Changes to an antibody Fv against a Gcp-like domain-containing protein

The target was a Gcp-like domain-containing protein from Candidatus Woykebacteria, possibly a single domain of it: MKLLIDTREAKVAKITVFKDRKTIAEVVGTSPLITIEKALNKLKLKLTDLDEIDYEKGPGSFTGLKVGAAISNTLNWLLKGKNKFEEPTYE

The starting Fv, with heavy and light chains each numbered sequentially: VH: QVQLQESGGGLVNLGGSMTLSCVASGFDFVRHIGSWVRQTPEKTLELVAAIYLLLGVTYYPDTLKGRVTISRDNAKKTLYLQMSSLNFEDTALYYCARFDILNQNFPYWGQGTTVTVSS VL: DIELTQSPPSLPVSLGDQVSISCRSSQSLVQDNGEISLHWYLQKPGQSPKLVIYKVSNRASGVPDRFSGSGSGTDFTLKISRVAAEDLGLYFCSQFAHGQLTFGSGTKLEIK

Backbone model:
């Protein structure tokens, strides 16, 4: 499964999840991280269920594109280290 | 007023186990990456573990996988580091630090707690 | 792995000196979006590290403008135009590129 971060428009985050190149969810919000959380919850997925995280590279808002890239690169970094998902201890 | 307060350090025997704690305040705890960074006696800094607090996704360096576990209690706003099979190389000052997802740096650090591994 | 080598490892100074501290990366730190996540921290004696410069050249909040950062690709520099007593301590660079987070080897800024 692939998650695509679209922050090309300032103050807008569109999160799309694909399975086998087909869109299975699309969620829009203002905060990219909250919107990613909503998309995963809607599909009952964990971040570790994703094979790929990518972002829209443009054209668009310079600040928005930097945010999308930073979030994508950081989440991919966490996924590279995934040996196990650590369940919430107390909620 | 972001605050990070470590505890649980001390003297531990070779091959032993230890759990460190970090209590956080002054920010929305779950929407951040919590981490442990250690400083060796030679003053070298290295990342020990990181966790995206809301989603529970963890990162460990290859050299530490299988011996360390990062976890949290979101209700208590507390980050944990469990270490097992401790060796002399684990002697260090352990910092709780908040990793900034957007800037990819550590703007906030605790005061550190010292772990000393002895025979 | 990406290694960050700082030079010099120790830099004796007099107050009021202009100084430069180098951080060299074994690989280019330019990310696919053109951004460079290269940062500088100061650890004063007995204290935790504090962010001084982020993304090569941006001063963190509350950092005096005598601090400046520059560089590109693999070579990065922290400059202090007039060293004050509160600037003494251990300086680290750090980077985030190519799925790696690493710290530099450290530079100790101390009185001659």
């Amino acid at each position: 499964m692939k998650l695509l971060i679209d922050t090309r428009e300032a103050k807008v985050a569109k999160i799309t999840v694909f399975k086998d190149r087909k869109t299975i969810a699309e969620v829009v919000g203002t905060s990219p991280l909250i919107t990613i959380e909503k998309a995963l919850n809607k599909l009952k997925l964990k971040l570790t269920d994703l094979d790929e995280i990518d972002y829209e590279k443009g054209p668009g808002s310079f600040t928005g594109l930097k945010v999308g890239a930073a979030i994508s690169n950081t989440l991919n970094w966490l996924l590279k280290g995934k040996n196990k998902f650590e369940e919430p201890t107390y909620e | 007023q972001v605050q990070l307060q470590e505890s649980g350090g001390g003297l531990v025997n070779l091959g032993g186990s230890m759990t460190l704690s970090c209590v956080a305040s002054g920010f929305d705890f779950v929407r951040h990456i919590g981490s442990w960074v250690r400083q060796t006696p030679e003053k070298t800094l290295e990342l020990v573990a990181a966790i995206y607090l809301l989603l529970g996704v963890t990162y460990y360096p290859d050299t530490l996988k299988g011996r360390v576990t990062i976890s949290r209690d979101n209700a208590k706003k507390t980050l944990y580091l469990q270490m097992s099979s401790l060796n002399f190389e684990d002697t260090a000052l352990y910092y709780c630090a908040r990793f900034d997802i957007l800037n990819q740096n550590f703007p906030y650090w605790g005061q550190g707690t010292t772990v000393t591994v002895s025979s | 792995d990406i290694e960050l080598t700082q030079s010099p490892p120790s830099l004796p100074v007099s107050l009021g000196d202009q100084v430069s501290i180098s951080c060299r990366s074994s690989q280019s730190l330019v990310q696919d979006n053109g951004e460079i996540s290269l940062h500088w921290y100061l650890q004063k004696p007995g204290q935790s590290p504090k962010l001084v410069i982020y993304k090569v050249s941006n001063r963190a909040s509350g950092v005096p403008d005598r601090f400046s950062g520059s560089g590109s690709g693999t070579d990065f520099t922290l400059k202090i135009s007039r060293v004050a007593a509160e600037d003494l301590g251990l300086y680290f660079c750090s980077q985030f590129a190519h799925g790696q987070l690493t710290f530099g080897s450290g530079t100790k800024l101390e009185i001659k």

All structures were computed, and whether a change strengthened, weakened or preserved binding was predicted rather than measured.

Trial 1. Carrying threonine in place of heavy Tyr52 and tyrosine in place of light Glu35, the binder was predicted to attach less firmly than the starting design, which remained the incumbent. In CDR-H2, Tyr52 had reached target Leu75, whereas the shorter threonine met Leu78. In CDR-L1, tyrosine still touched target Lys66 but lacked the charge for glutamate's salt bridge. The binder also settled differently, and heavy Ile101 lost its backbone hydrogen bond to target Thr74. Either change could have been responsible.

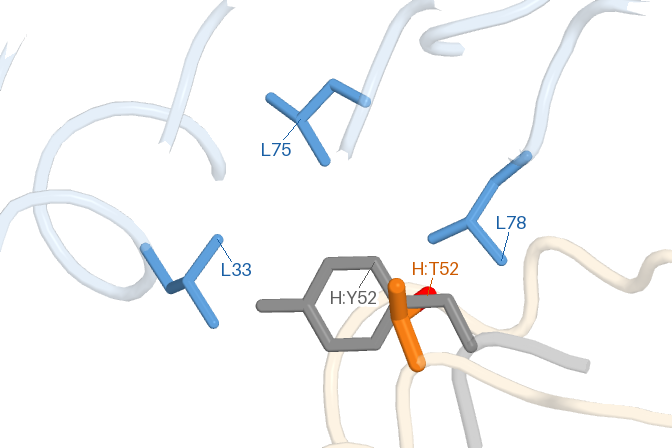
Threonine in place of heavy Tyr52 near target Leu33, Leu75 and Leu78, with the old side chain gray, the new one orange and target residues blue. Only one of the repeated predictions is pictured each time, with dashes for its possible hydrogen bonds; the text follows the consensus of the predictions, so the two can differ.

Trial 2. Leucine in place of heavy Tyr52, phenylalanine in place of heavy Leu54 and tyrosine in place of light Leu101 likely made the binder neither tighter nor looser, and were not kept. Leucine exchanged target Leu75 for Leu78, while the larger Phe54 added target Leu33 to the existing Glu37 contact. The tyrosine in CDR-L3 lost leucine's contact with target Trp77, and several CDR-H3 contacts lapsed. New hydrophobic packing may have offset these losses.

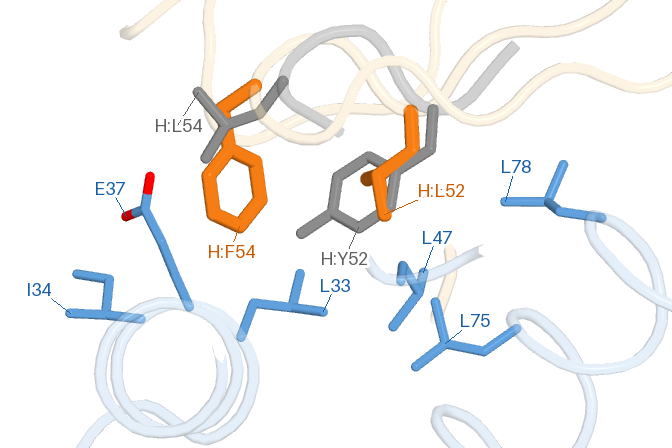
Leucine in place of heavy Tyr52 and phenylalanine in place of heavy Leu54, with target Leu33, Glu37, Leu75 and Leu78.

Trial 3. Glutamine in place of heavy Arg31 and serine in place of heavy Ala50 hurt predicted binding, so the incumbent stood. Arginine in CDR-H1 had rested against target Ile34, which glutamine only grazed. Serine kept alanine's contact with target Trp77 but brought a polar hydroxyl to that largely nonpolar ring. Heavy Phe99 lost the same tryptophan, and the heavy Ile101 backbone bond disappeared, suggesting a disturbance beyond the changed positions.

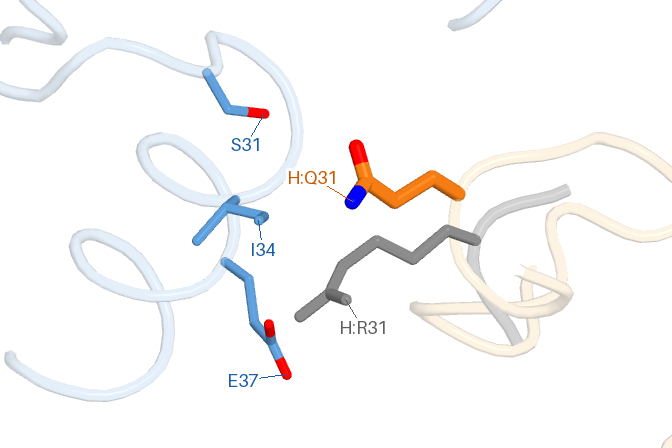
Glutamine in place of heavy Arg31, with target Ser31, Ile34 and Glu37.

Trial 4. With methionine in place of heavy Arg31, phenylalanine in place of heavy Tyr59 and tryptophan in place of light Glu35, the binder was expected to hold less firmly, and the changes were dropped. Methionine kept target Ile34 and added Leu33. Phe59 in CDR-H2 retained target Trp77 and Leu78 but, lacking the hydroxyl, no longer reached Gly81. Tryptophan lay against target Lys66 without a salt bridge, and the binder's position moved. Both aromatic replacements of Glu35 had now accompanied a setback, hinting that its charge mattered.

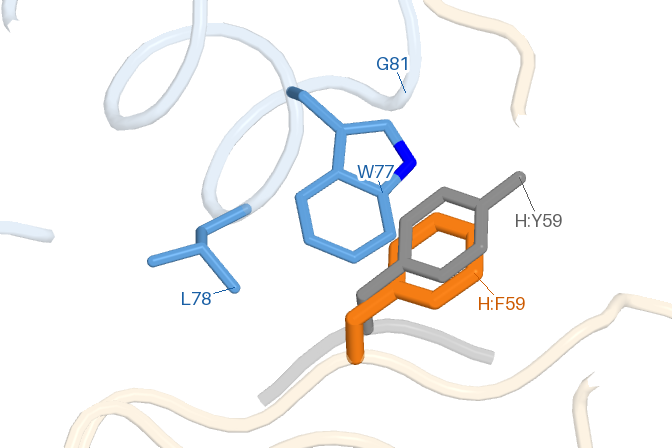
Phenylalanine in place of heavy Tyr59, with target Trp77, Leu78 and Gly81.

Trial 5. Histidine in place of heavy Gln104 and aspartate in place of light Asn33 likely made a tighter binder, which became the incumbent. In CDR-H3, histidine preserved glutamine's hydrogen bonds to target Thr74 and the Ala70 backbone, and also laid its ring against Ala70. Aspartate in CDR-L1 touched target Ala69 as asparagine had. The added ring packing or the negative charge, on a loop near target Lys66, could have helped; their shares were not separated.

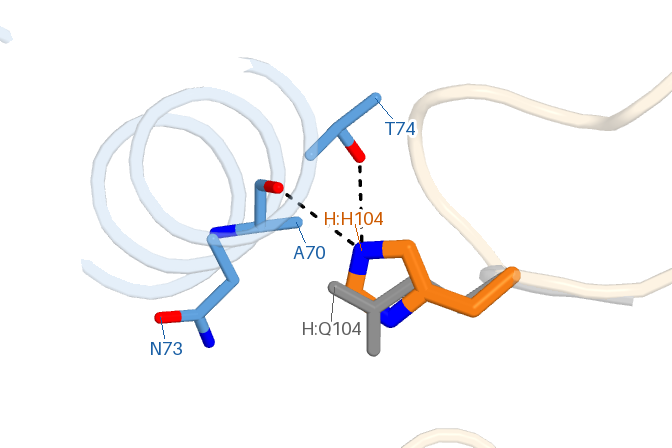
Histidine in place of heavy Gln104, with target Ala70, Asn73 and Thr74.

Trial 6. Isoleucine in place of heavy Tyr59 and tyrosine in place of light Phe96 hurt predicted binding severely and were discarded. Isoleucine still contacted target Trp77, Leu78 and Gly81. Tyrosine in CDR-L3 kept phenylalanine's packing and added hydrogen bonds to target Asn73, including its backbone. Heavy Ala50 lost target Trp77 and light Asp33 lost Ala69, but the contacts hardly explained so large a decline. Burying a hydroxyl can cost more than its hydrogen bonds repay, which was one possibility here.

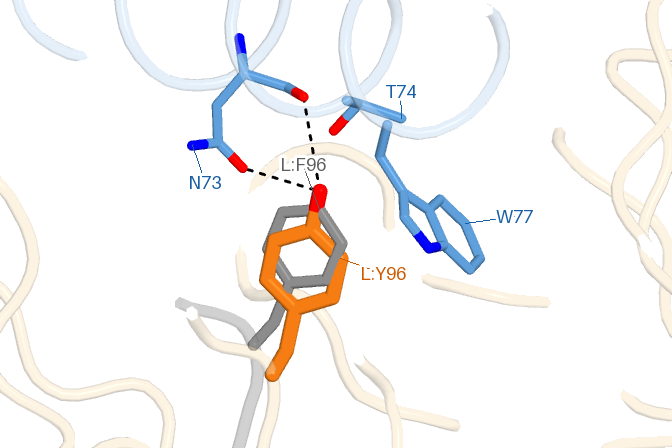
Tyrosine in place of light Phe96, with target Asn73, Thr74 and Trp77.

Trial 7. Carrying serine in place of heavy Gly56 and serine in place of heavy Ile101, the binder was predicted to attach about as firmly as the incumbent, which stayed. Position 56 made no lasting contact either way. In CDR-H3, Ser101 gave up target Leu33 and Ile71 but kept its packing and backbone hydrogen bond at Thr74. Heavy Leu54 picked up target Leu33, and heavy Leu55 gained Ile36 and Leu75, perhaps compensating for the smaller side chain.

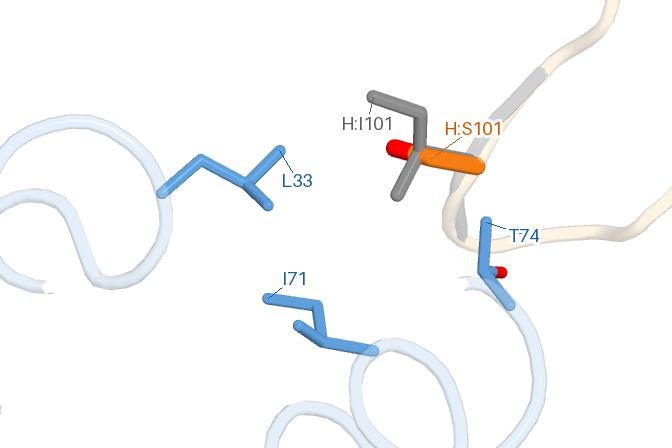
Serine in place of heavy Ile101, with target Leu33, Ile71 and Thr74.

Trial 8. Tyrosine in place of heavy Ala50, threonine in place of heavy Ile101 and histidine in place of light Gly99 likely made a much looser binder, and none was retained. Threonine kept and lost the same contacts as the tolerated serine, which cast suspicion on the other changes. Tyr50 contacted target Trp77 with far more bulk than alanine, and His99 pressed against Asn76 and Trp77 where glycine had scarcely reached. Heavy Leu47 lost target Trp77 and heavy Val57 lost Leu78, consistent with crowding around the tryptophan.

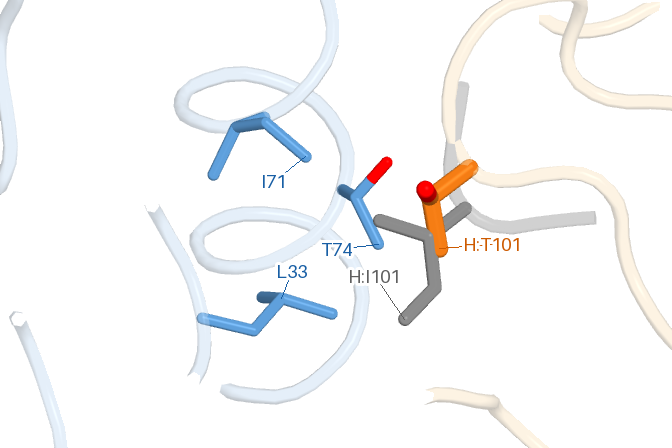
Threonine in place of heavy Ile101, with target Leu33, Ile71 and Thr74.

Trial 9. Tyrosine in place of heavy Leu54 and serine in place of heavy His104 were roughly neutral for predicted binding, leaving the incumbent unchanged. Tyrosine maintained the contact with target Glu37 and extended a hydrogen bond to Asn41. The short serine lost histidine's interactions with target Ala70 and Thr74, and neighboring CDR-H3 contacts went too. Either the CDR-H2 gain balanced this, or His104 mattered less than its contacts implied.

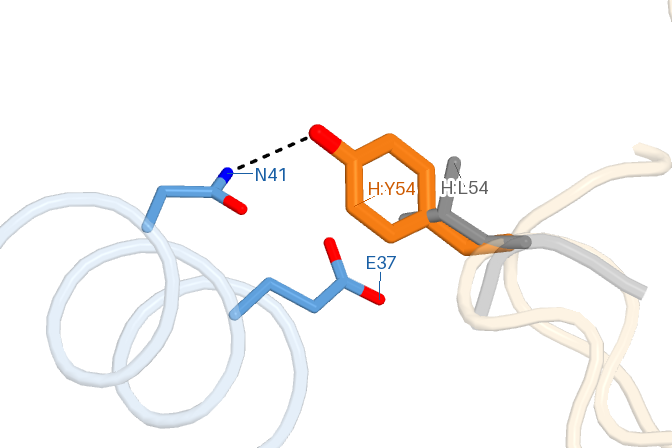
Tyrosine in place of heavy Leu54, with target Glu37 and Asn41.

Trial 10. With threonine in place of light Ala97, proline in place of light His98 and serine in place of light Gly99, the binder was expected to attach more firmly, and it became the incumbent. Proline met target Asn73, where histidine had made no stable contact. Thr97 newly skimmed target Trp77, and Ser99 stayed as marginal there as glycine. Light Gln31 and Asp32 gained hydrogen bonds to target Asn73. Since proline restricts the backbone, a better-organized CDR-L3 that also positioned CDR-L1 was a plausible explanation.

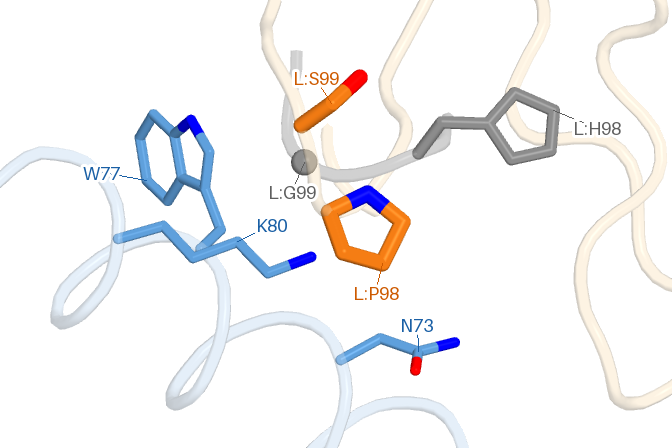
Proline in place of light His98 and serine in place of light Gly99, with target Asn73, Trp77 and Lys80 and the old binder overlaid on the new pose.

Trial 11. Aspartate in place of heavy Gly56, asparagine in place of heavy Thr58 and isoleucine in place of light Leu101 likely made the binder tighter, and all were carried forward. Position 56 exchanged a glancing approach to target Glu87 for one to Lys46, a suitable neighbor for an acid. Asn58 remained peripheral, and isoleucine kept leucine's contact with target Trp77. The clearer gains were indirect: heavy Leu54 reached target Leu33, and heavy Leu55 reached Ile36 and Leu75. Similar gains in trial 7 had brought no net improvement, so the cause remained uncertain.

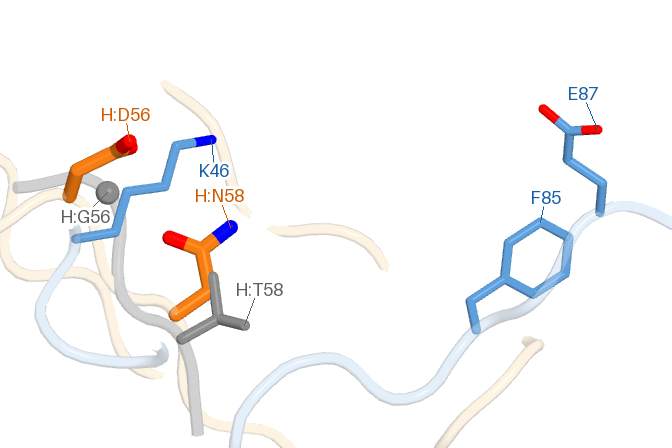
Asparagine in place of heavy Thr58 and aspartate in place of heavy Gly56, with target Lys46, Phe85 and Glu87.

Trial 12. Valine in place of heavy Tyr59, leucine in place of heavy Phe99 and phenylalanine in place of heavy Leu102 hurt predicted binding and were set aside. Valine held target Trp77 and Leu78 but fell short of Gly81. In CDR-H3, Leu99 still met target Trp77 and Phe102 still met Ile71, while heavy Tyr52 lost target Leu33. Removing two aromatic rings beside the tryptophan may have worsened the fit even though its partners stayed in contact.

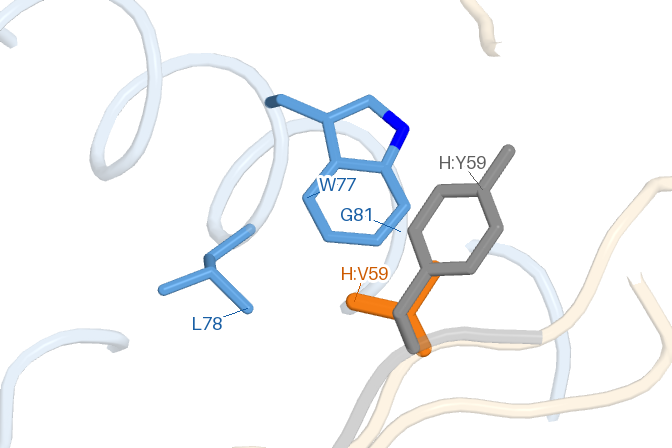
Valine in place of heavy Tyr59, with target Trp77, Leu78 and Gly81.

Trial 13. Carrying isoleucine in place of heavy Tyr52, arginine in place of heavy Leu54 and phenylalanine in place of light Asp33, the binder was predicted to attach less firmly, so the incumbent held. Arginine formed a salt bridge with target Glu37, and phenylalanine spread from target Ala69 onto Tyr55, Phe62, Leu65 and Lys66. However, isoleucine kept only Leu78 of the target leucines Tyr52 had spanned. Heavy Leu55 lost target Leu47 and Leu75, and heavy Val57 lost Leu78. Thinner hydrophobic packing under CDR-H2 may have outweighed the gains.

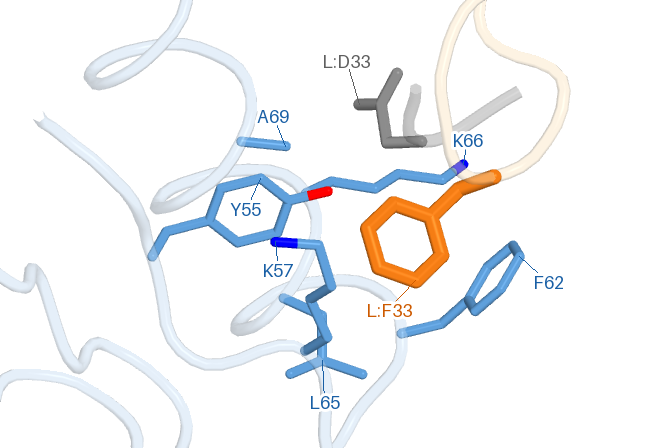
Phenylalanine in place of light Asp33, with target Tyr55, Phe62, Leu65, Lys66 and Ala69.

Trial 14. Arginine in place of light Phe96 and threonine in place of light Ile101 likely made a far looser binder and were rejected. Arginine hydrogen-bonded to target Asn73 and still touched Trp77, but lost Thr74. Threonine only brushed the tryptophan that isoleucine had rested against. As in trial 6, a more polar residue at position 96 gained hydrogen bonding in a much poorer design, suggesting that this site preferred a nonpolar ring.

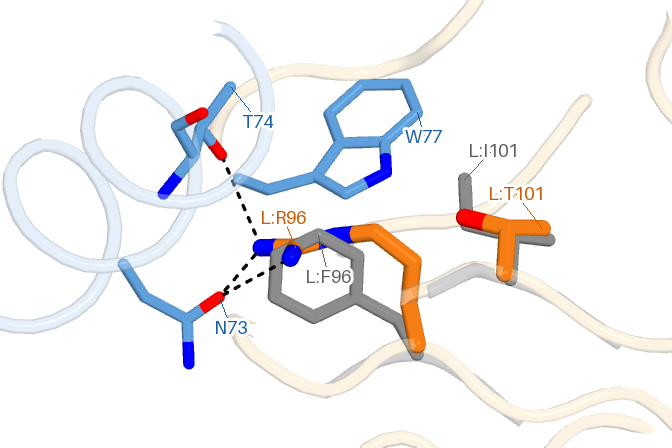
Arginine in place of light Phe96 and threonine in place of light Ile101, with target Asn73, Thr74 and Trp77.

Trial 15. Isoleucine in place of heavy Leu102 and asparagine in place of light Gln100 were about neutral for predicted binding and were not adopted. Isoleucine contacted target Ile71 as leucine had, and asparagine, like glutamine, lay at the fringe of target Trp77. These conservative changes left the contacts essentially intact.

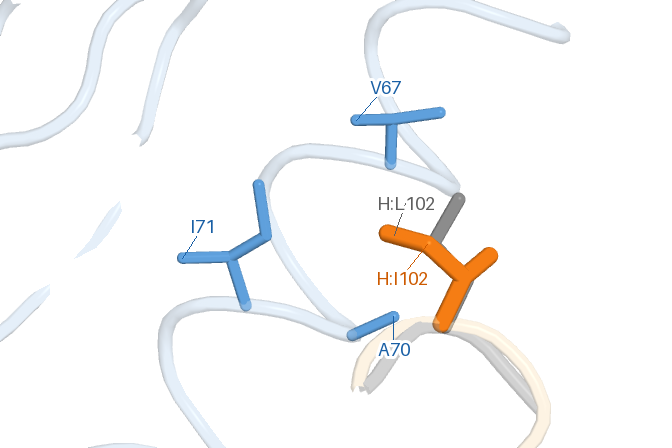
Isoleucine in place of heavy Leu102, with target Val67, Ala70 and Ile71.

The best design overall came from trial 11 and included the changes from trials 5 and 10. It was predicted to bind far better than the start, with a confidently modelled interface: VH: QVQLQESGGGLVNLGGSMTLSCVASGFDFVRHIGSWVRQTPEKTLELVAAIYLLLDVNYYPDTLKGRVTISRDNAKKTLYLQMSSLNFEDTALYYCARFDILNHNFPYWGQGTTVTVSS VL: DIELTQSPPSLPVSLGDQVSISCRSSQSLVQDDGEISLHWYLQKPGQSPKLVIYKVSNRASGVPDRFSGSGSGTDFTLKISRVAAEDLGLYFCSQFTPSQITFGSGTKLEIK

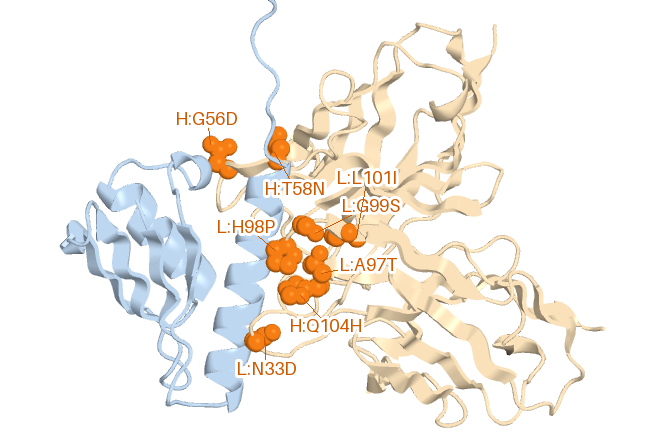
The final complex, with the target pale blue, the binder pale orange and side chains that differ from the start as orange spheres.

The predictions favored a close, largely nonpolar enclosure of target Trp77 by heavy Leu47, Tyr59 and Phe99 and light Phe96 and Ile101, with small residues at heavy 50 and light 99. Beside it, heavy Tyr52, Leu54, Leu55 and Val57 covered the hydrophobic patch of target Leu33, Ile36, Leu47, Leu75 and Leu78. The polar partners in the best design were light Glu35 for target Lys66, light Gln31 for Asn73, and heavy His104 and the Ile101 backbone for Thr74. Light Pro98 and acids at light 33 and heavy 56 accompanied predicted gains, while heavy 54, 101, 102 and 104 tolerated some variation.

Every trial combined changes, so preferences at single positions remained inferences. On that footing, the predictions favored avoiding polar replacements for light Phe96, added bulk at heavy 50 and light 99, loss of heavy Tyr59 or the light Glu35 charge, and new polar bonds gained at the expense of hydrophobic packing.